Q: The target is the molybdopterin synthase catalytic subunit from Thermodesulfobacteriaceae.

Target sequence: MVFKDYQAYLEKKEELTKKLLGKFGCVVEFNGFVREYDLKGGEVVPAEGMFIKDEVFNYLEDIRKNTIEKFGLIEVIIYHNQGFLKVGDRVTGFAIFAKHRYEAFEALQYLINEVKKYH

Starting nanobody sequence: QVQLVESGGGLVQAGGSLRLSCAASGFTSSDALLGWYRQAPGKQRELVAAISSGGETFYGDSVKGRFTISRGNAKNTVYLQMNSLSVEDTAVYYCARFRPGSSILFSEADVGYWGQGTQVTVSS

Predicted starting complex, target first:
């Protein structure tokens, strides 16, 4: 499932944790946030917010399904923000339910890289 | 080839209004994020307002409620309506066109093109 609402994402994560109890050996989570700086050119420069186009949502469900299939995962859920964001606002939330940590770590890196293609 | 030209700056009394315009030329696309920055003497350039090609708007906290950013019908012209001006609004105002991309940080490093700047001076 892909969520545009962070509270709905959190509720689904809690639901899956209960429903899949005993099936997963780990849950790997990632949270991305708007920083107050940019590292362009090797220097720290101020950043005052972020704008995210909504085109990423055209691809997130396929990315989620492909990640599950490629790494043999139990489930993946995705939160993604859009539009104008202030410093400190949440950009992304990922939760990966897996049998073992090794495929979960590799899957997280893959998931991040695939989503970044649309950033 | 590409150019951003600001106009509408000047001297205004506190409590007054000004409208800034920025005309963009030489660009092949109208989907860019456009905005206004300002720089007061001795201070860093700061974001005032931004507008997406879809008309979504963003304002710095110090100008929210007083300033309105808008975009012309062709989407390559951007306006800043400044109401209830105070001496703290005195600055050089710069039009900015951000680099293309699906996600954009509001940092000077992500501005692709700057205008020359227009002076706004608010007298008490």
């Amino acid at each position: 499932m892909v969520f545009k609402d962070y509270q709905a994402y959190l509720e689904k994560k809690e639901e899956l944790t209960k429903k899949l109890l005993g099936k997963f050996g780990c849950v790997v989570e990632f949270n991305g946030f708007v920083r107050e700086y940019d590292l362009k050119g090797g220097e720290v420069v101020p950043a005052e917010g972020m704008f995210i186009k909504d085109e990423v949502f055209n691809y997130l469900e396929d990315i989620r399904k492909n990640t599950i299939e490629k790494f043999g995962l139990i489930e993946v859920i995705i939160y993604h923000n859009q539009g104008f964001l202030k410093v400190g606002d949440r950009v992304t939330g990922f939760a990966i339910f897996a049998k073992h940590r090794y495929e979960a770590f590799e899957a997280l890196q893959y998931l991040i890289n695939e989503v970044k293609k649309y950033h | 080839q590409v150019q951003l030209v600001e106009s509408g700056g000047g001297l205004v009394q506190a409590g007054g209004s000004l409208r800034l315009s920025c005309a963009a030329s030489g660009f092949t696309s109208s989907d860019a994020l456009l905005g206004w920055y300002r720089q007061a003497p001795g201070k860093q350039r700061e974001l005032v307002a931004a507008i997406s090609s879809g008309g979504e708007t963003f304002y710095g906290d110090s100008v929210k409620g007083r300033f309105t950013i808008s975009r012309g019908n062709a989407k390559n012209t951007v306006y800043l309506q400044m109401n209830s001006l105070s001496v703290e609004d005195t600055a050089v105002y710069y039009c900015a066109r951000f680099r293309p991309g699906s996600s954009i940080l509001f940092s000077e490093a992500d501005v692709g093109y700057w205008g020359q700047g227009t002076q706004v001076t608010v007298s008490s």

A: Every structure and binding effect here is a computer prediction, not a measurement.

Q: What does S103→N do in the nanobody's CDR3?

A: It is predicted to weaken binding greatly. The serine rests against target I52 and H119, and with asparagine the complex cannot be modelled reliably. The site may be too tight for a larger polar side chain.

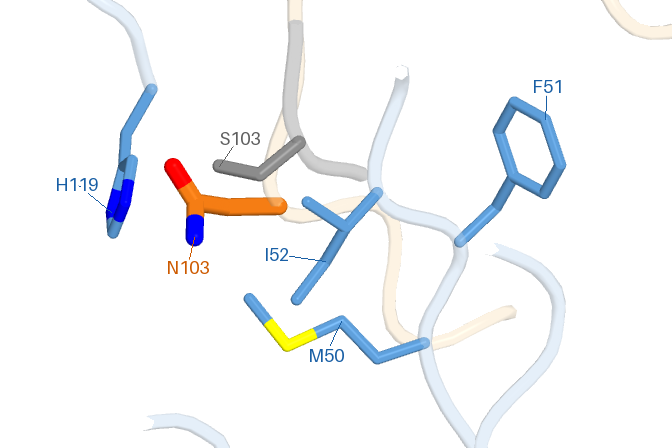
S103→N overlaid on the template's pose near target I52 and H119, with the old side chain gray, the new one orange and target residues blue. In every panel, a dashed line is a polar contact in that particular model; a bond that most other predictions lack is treated as absent in the text.

Q: What about its neighbor, S102→G?

A: That is predicted to be harmless, with no gain, so the starting design remains the template. Serine makes a backbone hydrogen bond with target K53, and both touches and hydrogen-bonds to target E55. Glycine only grazes target F51 and H119, which suggests that the serine's contacts add little overall.

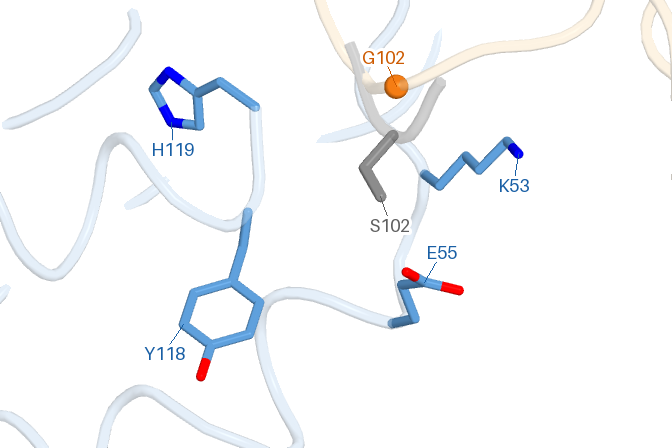
S102→G beside target K53, E55, Y118 and H119.

Q: And A109→D, further along CDR3?

A: This candidate is inferior by the score. Alanine lies against target K40, so an acid might seem a natural partner, yet no dependable binding arrangement emerges. Repulsion from nearby target D38 is one possible reason.

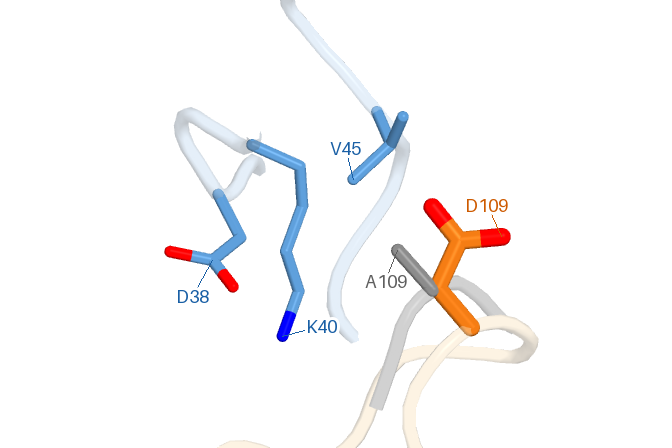
A109→D with target D38, K40 and V45.

Q: How does R99→F in CDR3 fare?

A: It is predicted to be very harmful. The arginine sits near target K40, another positive charge, but replacing it with an aromatic ring leaves the nanobody's placement uncertain. That contact does not explain the loss.

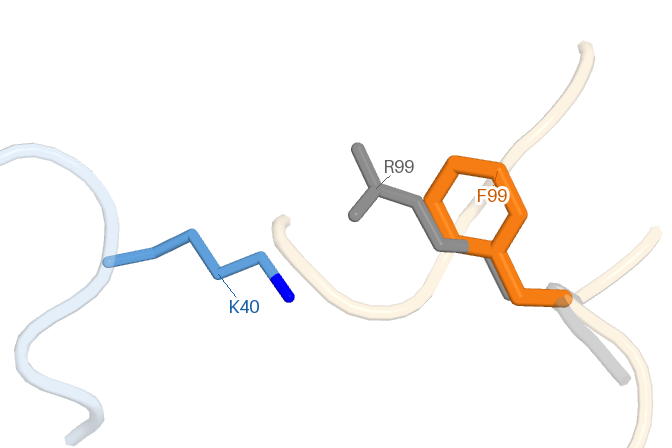
R99→F overlaid on the template's pose near target K40.

Q: What happens with A50→W in CDR2?

A: Predicted binding weakens sharply. The alanine's methyl group meets target F84, whereas the tryptophan candidate has no trustworthy pose. There is probably too little room for a double ring.

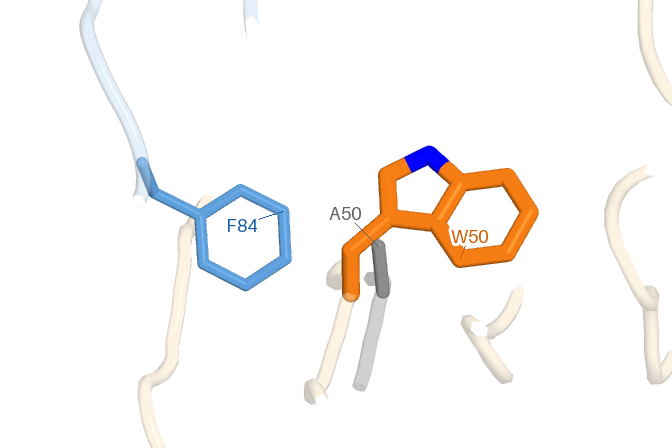
A50→W next to target F84.

Q: Back in CDR3, what about S102→L?

A: It is predicted to strengthen binding, and this candidate becomes the template. Leucine keeps the backbone bond with target K53, gives up the hydrogen bond to E55, and lies against target K53, E55, Y59 and Y118. Since removing the serine side chain makes little difference, the gain plausibly comes from new nonpolar contact, particularly with the tyrosine rings.

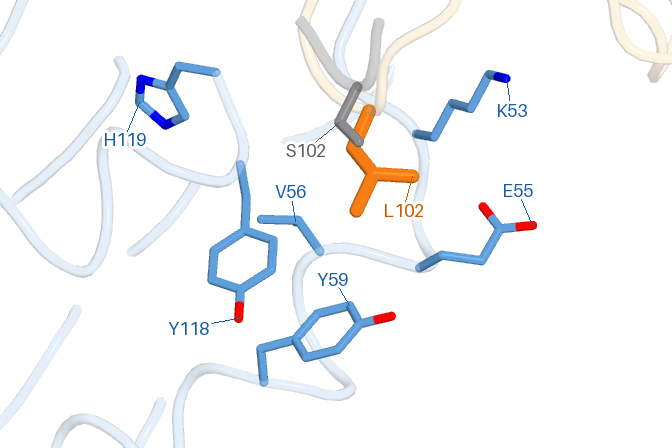
S102→L among target K53, E55, Y59 and Y118.

Q: How about F106→Y + A109→F, both in CDR3?

A: Together they are predicted to be harmful. Tyrosine adds a hydrogen bond to the backbone of target L85, but loses the backbone bond with target E48 and the packing against E48 and F51. Phenylalanine at 109 meets target V45 and P46 instead of K40. Binder L47, S52 and S107 also lose contacts, so the extra bulk may shift the interface, though neither change can be blamed alone.

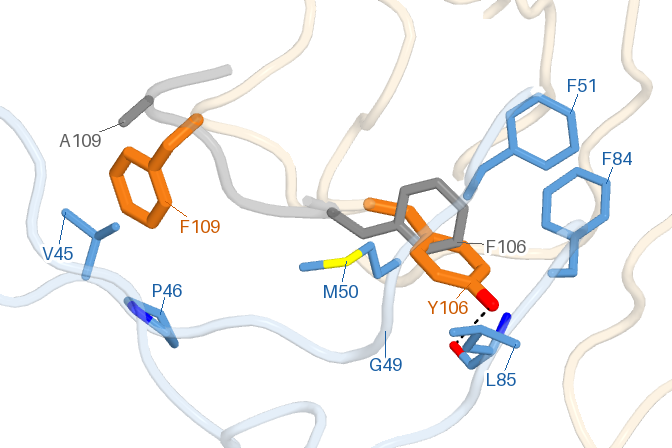
F106→Y + A109→F with target V45, P46, F51, F84 and L85.

Q: What comes of E56→M + A109→M, in CDR2 and CDR3?

A: The pair is about level by the score, and the template stays. Methionine at 56 touches target F84, as glutamate does. At 109, methionine keeps the contact with target K40 and also reaches D38 and V45. A flexible chain seems to fit there, but the wider contact brings no evident benefit in this pairing.

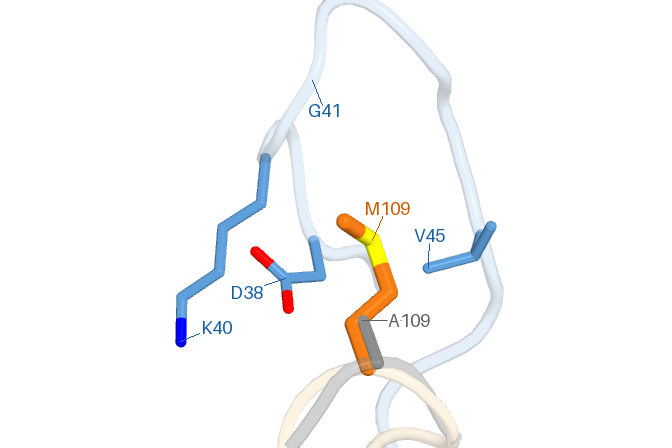
A109→M beside target D38, K40 and V45.

Q: And E56→Y + F58→L, within CDR2?

A: That candidate is far inferior by the score. Both original residues lean on target F84, and their replacement leaves no convincing model of the complex. Losing the ring at 58 or crowding in a ring at 56 could each be responsible.

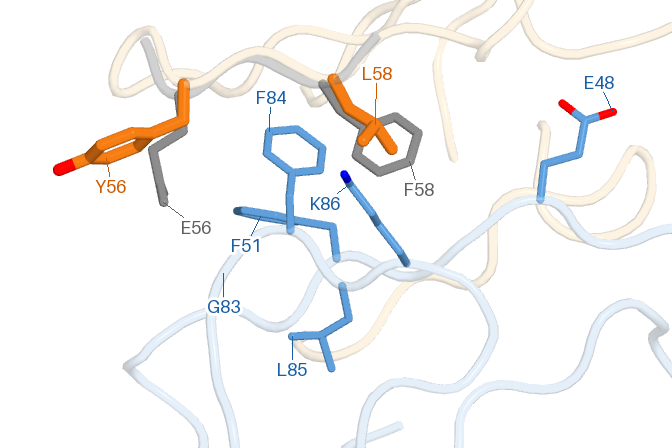
E56→Y + F58→L near target E48, F84 and K86.

Q: What does D31→G + R99→D do, in CDR1 and CDR3?

A: It is predicted to weaken binding. Binder D31 forms a salt bridge with target K53, which glycine hardly reaches. Aspartate at 99 removes the positive charge near target K40 but finds no lasting partner, and binder S107 switches its hydrogen bond from target D38 to the backbone of P46. The lost salt bridge is a plausible cost, although the effects cannot be separated.

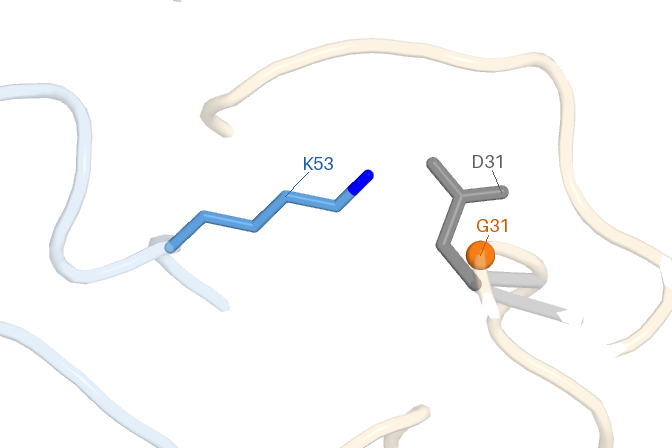
D31→G beside target K53.

Q: What about S103→A in CDR3?

A: This change is predicted to be helpful and joins L102 in the template. Alanine touches target H119 just as serine does. Elsewhere, binder L102 gains contact with target V56, binder Q44 meets target P46, and binder R99 hydrogen-bonds to the backbone of target H119. Taken with the asparagine result, this suggests a snug site that suits a small nonpolar group.

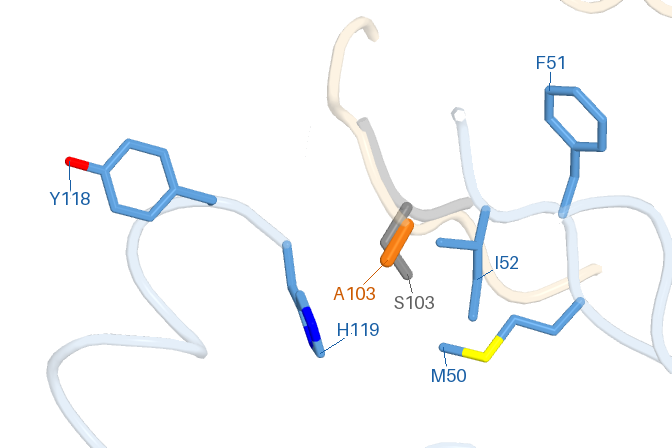
S103→A with target I52, Y118 and H119.

Q: How does S52→I in CDR2 compare?

A: Predicted binding is essentially unchanged, so serine stays. It contacts target F51 and F84, while isoleucine contacts only F51. A greasier side chain may offset the lost contact without improving on it.

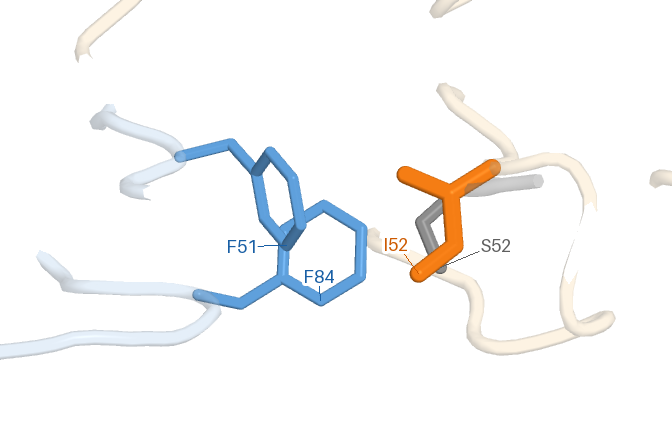
S52→I beside target F51 and F84.

Q: And S107→L + E108→F in CDR3?

A: They are predicted to weaken binding severely. Leucine still lies against target D38 and A47 but cannot make serine's hydrogen bond to D38. Glutamate at 108 only brushes target P46, and phenylalanine finds no stable contact. Binder Q44, L47 and R99 lose interactions, while E56 and L105 gain some. Putting a nonpolar group against the target's acid may be costly, as may an unpartnered ring.

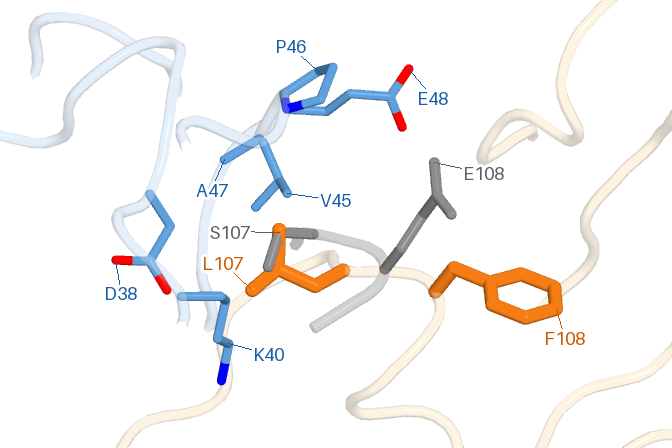
S107→L + E108→F near target D38, P46 and A47.

Q: What about T57→F + I104→M, in CDR2 and CDR3?

A: By the score, this candidate is far inferior. Position 57 still only skims target F84, and 104 keeps its backbone bond with target F51, so the local contacts do not explain the drop. Further away, binder Q44 leaves target P46, and binder L47 and R99 lose hydrogen bonds to target E48 and H119, respectively, perhaps reflecting a shifted fit.

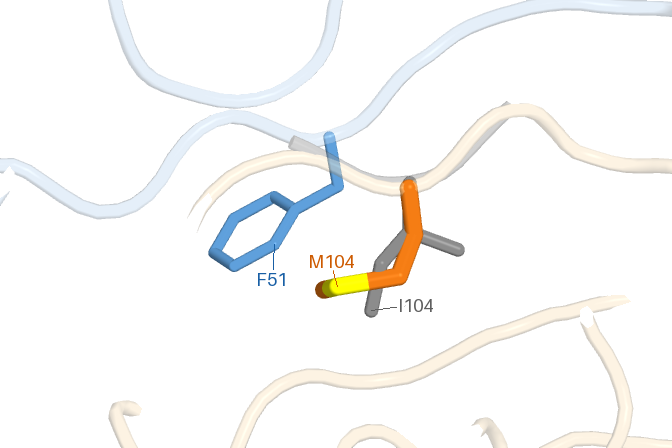
I104→M next to target F51.

Q: What does F106→L do in CDR3?

A: It is superior by the score and enters the template. Leucine preserves the backbone bonds with target E48 and G49 and still nestles against G49, M50 and F84, though no longer against E48 and F51. Binder L105 gains contact with target M50, while binder Q44, L47 and S52 lose interactions. A smaller hydrophobic side chain may seat the loop more comfortably, but the contacts alone do not establish why.

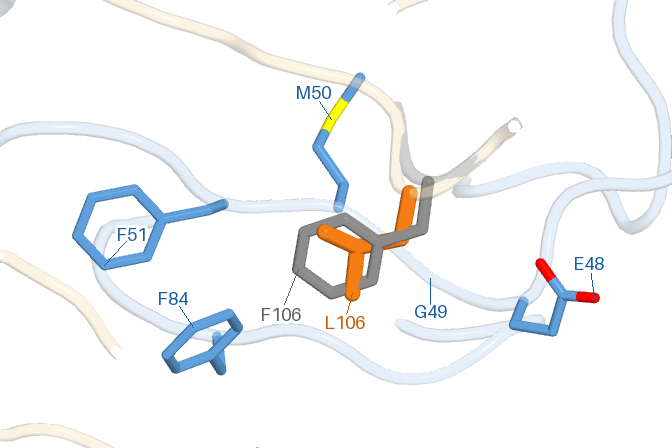
F106→L among target E48, G49, M50, F51 and F84.

Q: How about R99→Y + L105→P, also in CDR3?

A: The combination is predicted to be very harmful. In the template, R99 scarcely reaches target H119, while L105 rests on target D38, A47 and M50. The candidate cannot be placed with confidence. Proline may distort the stretch where binder 104 and 106 bond to the target's backbone, but the aromatic at 99 is also suspect, given R99→F.

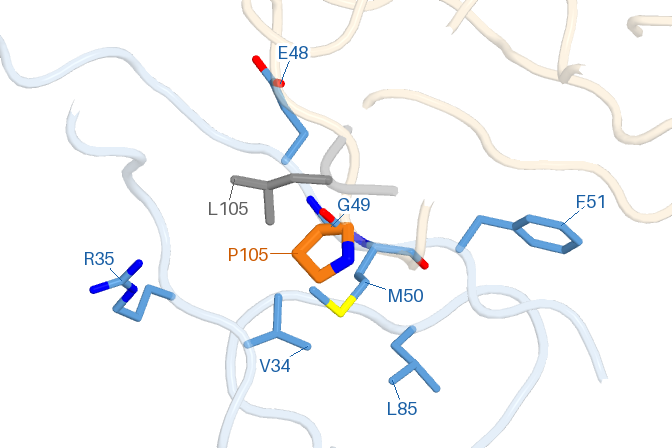
L105→P overlaid on the template's pose near target E48, G49, M50 and F51.

Q: And T57→I in CDR2?

A: It is predicted to be harmless but no improvement, and is not carried forward. Either side chain makes only glancing contact with target F84, although binder E56 now touches target F51. Position 57 seems too peripheral for this modest swap to matter.

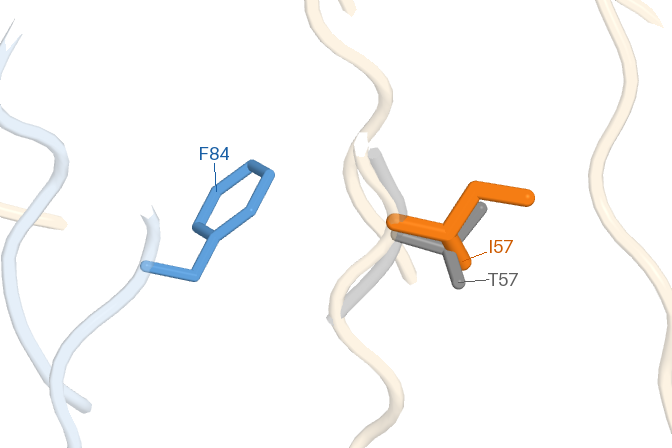
T57→I beside target F84.

Q: What happens with L105→G + D110→N in CDR3?

A: The pair is predicted to strengthen binding and is kept. Glycine gives up leucine's packing against target D38, A47 and M50, retaining only faint contact with G49 and M50. At 110, an aspartate close to the negative target D38 becomes a neutral amide that hydrogen-bonds to it. Turning repulsion into attraction is a plausible benefit, but glycine may also relax the loop, and neither change appears alone.

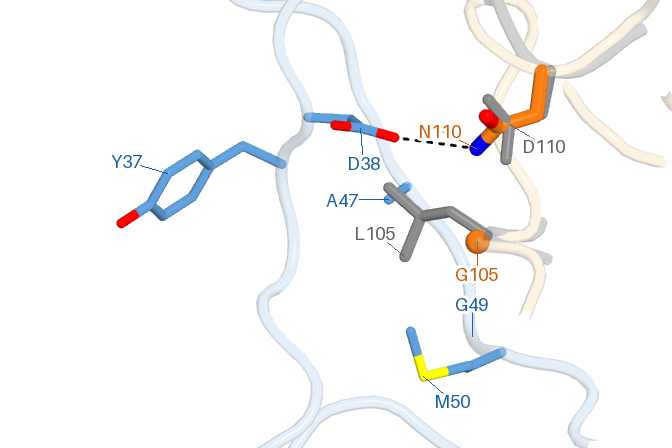
L105→G + D110→N with target D38, A47, G49 and M50.

Q: Which design ranks highest overall?

A: The one carrying S102→L + S103→A + L105→G + F106→L + D110→N. It is far superior to the start by the score, and its interface is predicted with confidence.

Final sequence: QVQLVESGGGLVQAGGSLRLSCAASGFTSSDALLGWYRQAPGKQRELVAAISSGGETFYGDSVKGRFTISRGNAKNTVYLQMNSLSVEDTAVYYCARFRPGLAIGLSEANVGYWGQGTQVTVSS

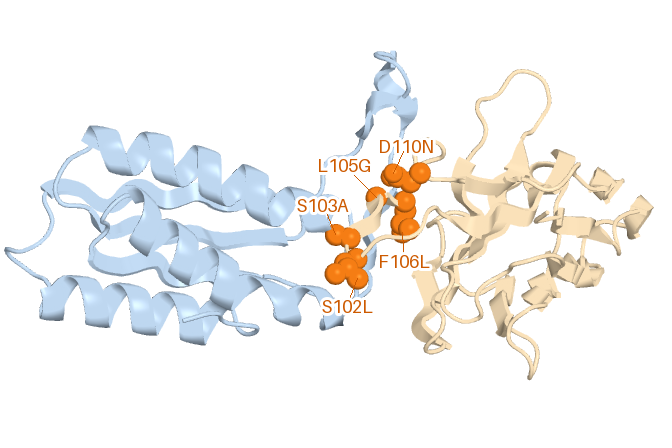
The whole final complex, with the target pale blue, the binder pale orange and side chains that differ from the start as orange spheres.

Q: What does this target want from a binder?

A: The predictions favor a CDR3 that pairs backbone to backbone with the target: binder 102 with target K53, 104 with F51, and 106 with E48 and G49. Along that stretch, they prefer leucine at 102 to reach target V56, Y59 and Y118, a small alanine at 103 against target I52 and H119, and leucine over phenylalanine at 106. Near target D38, they favor neutral hydrogen-bonding side chains, namely binder S107 and N110, the latter accompanied by glycine at 105.

Around this core, the favored design keeps binder L33, A50, E56 and F58 against target F84, and binder D31 paired with target K53. The predictions argue against bulk at binder 50, asparagine at 103, aspartate at 109 and replacing R99. Proline at 105 and hydrophobic residues at 107 and 108 also look unfavorable, though that evidence comes only from paired changes.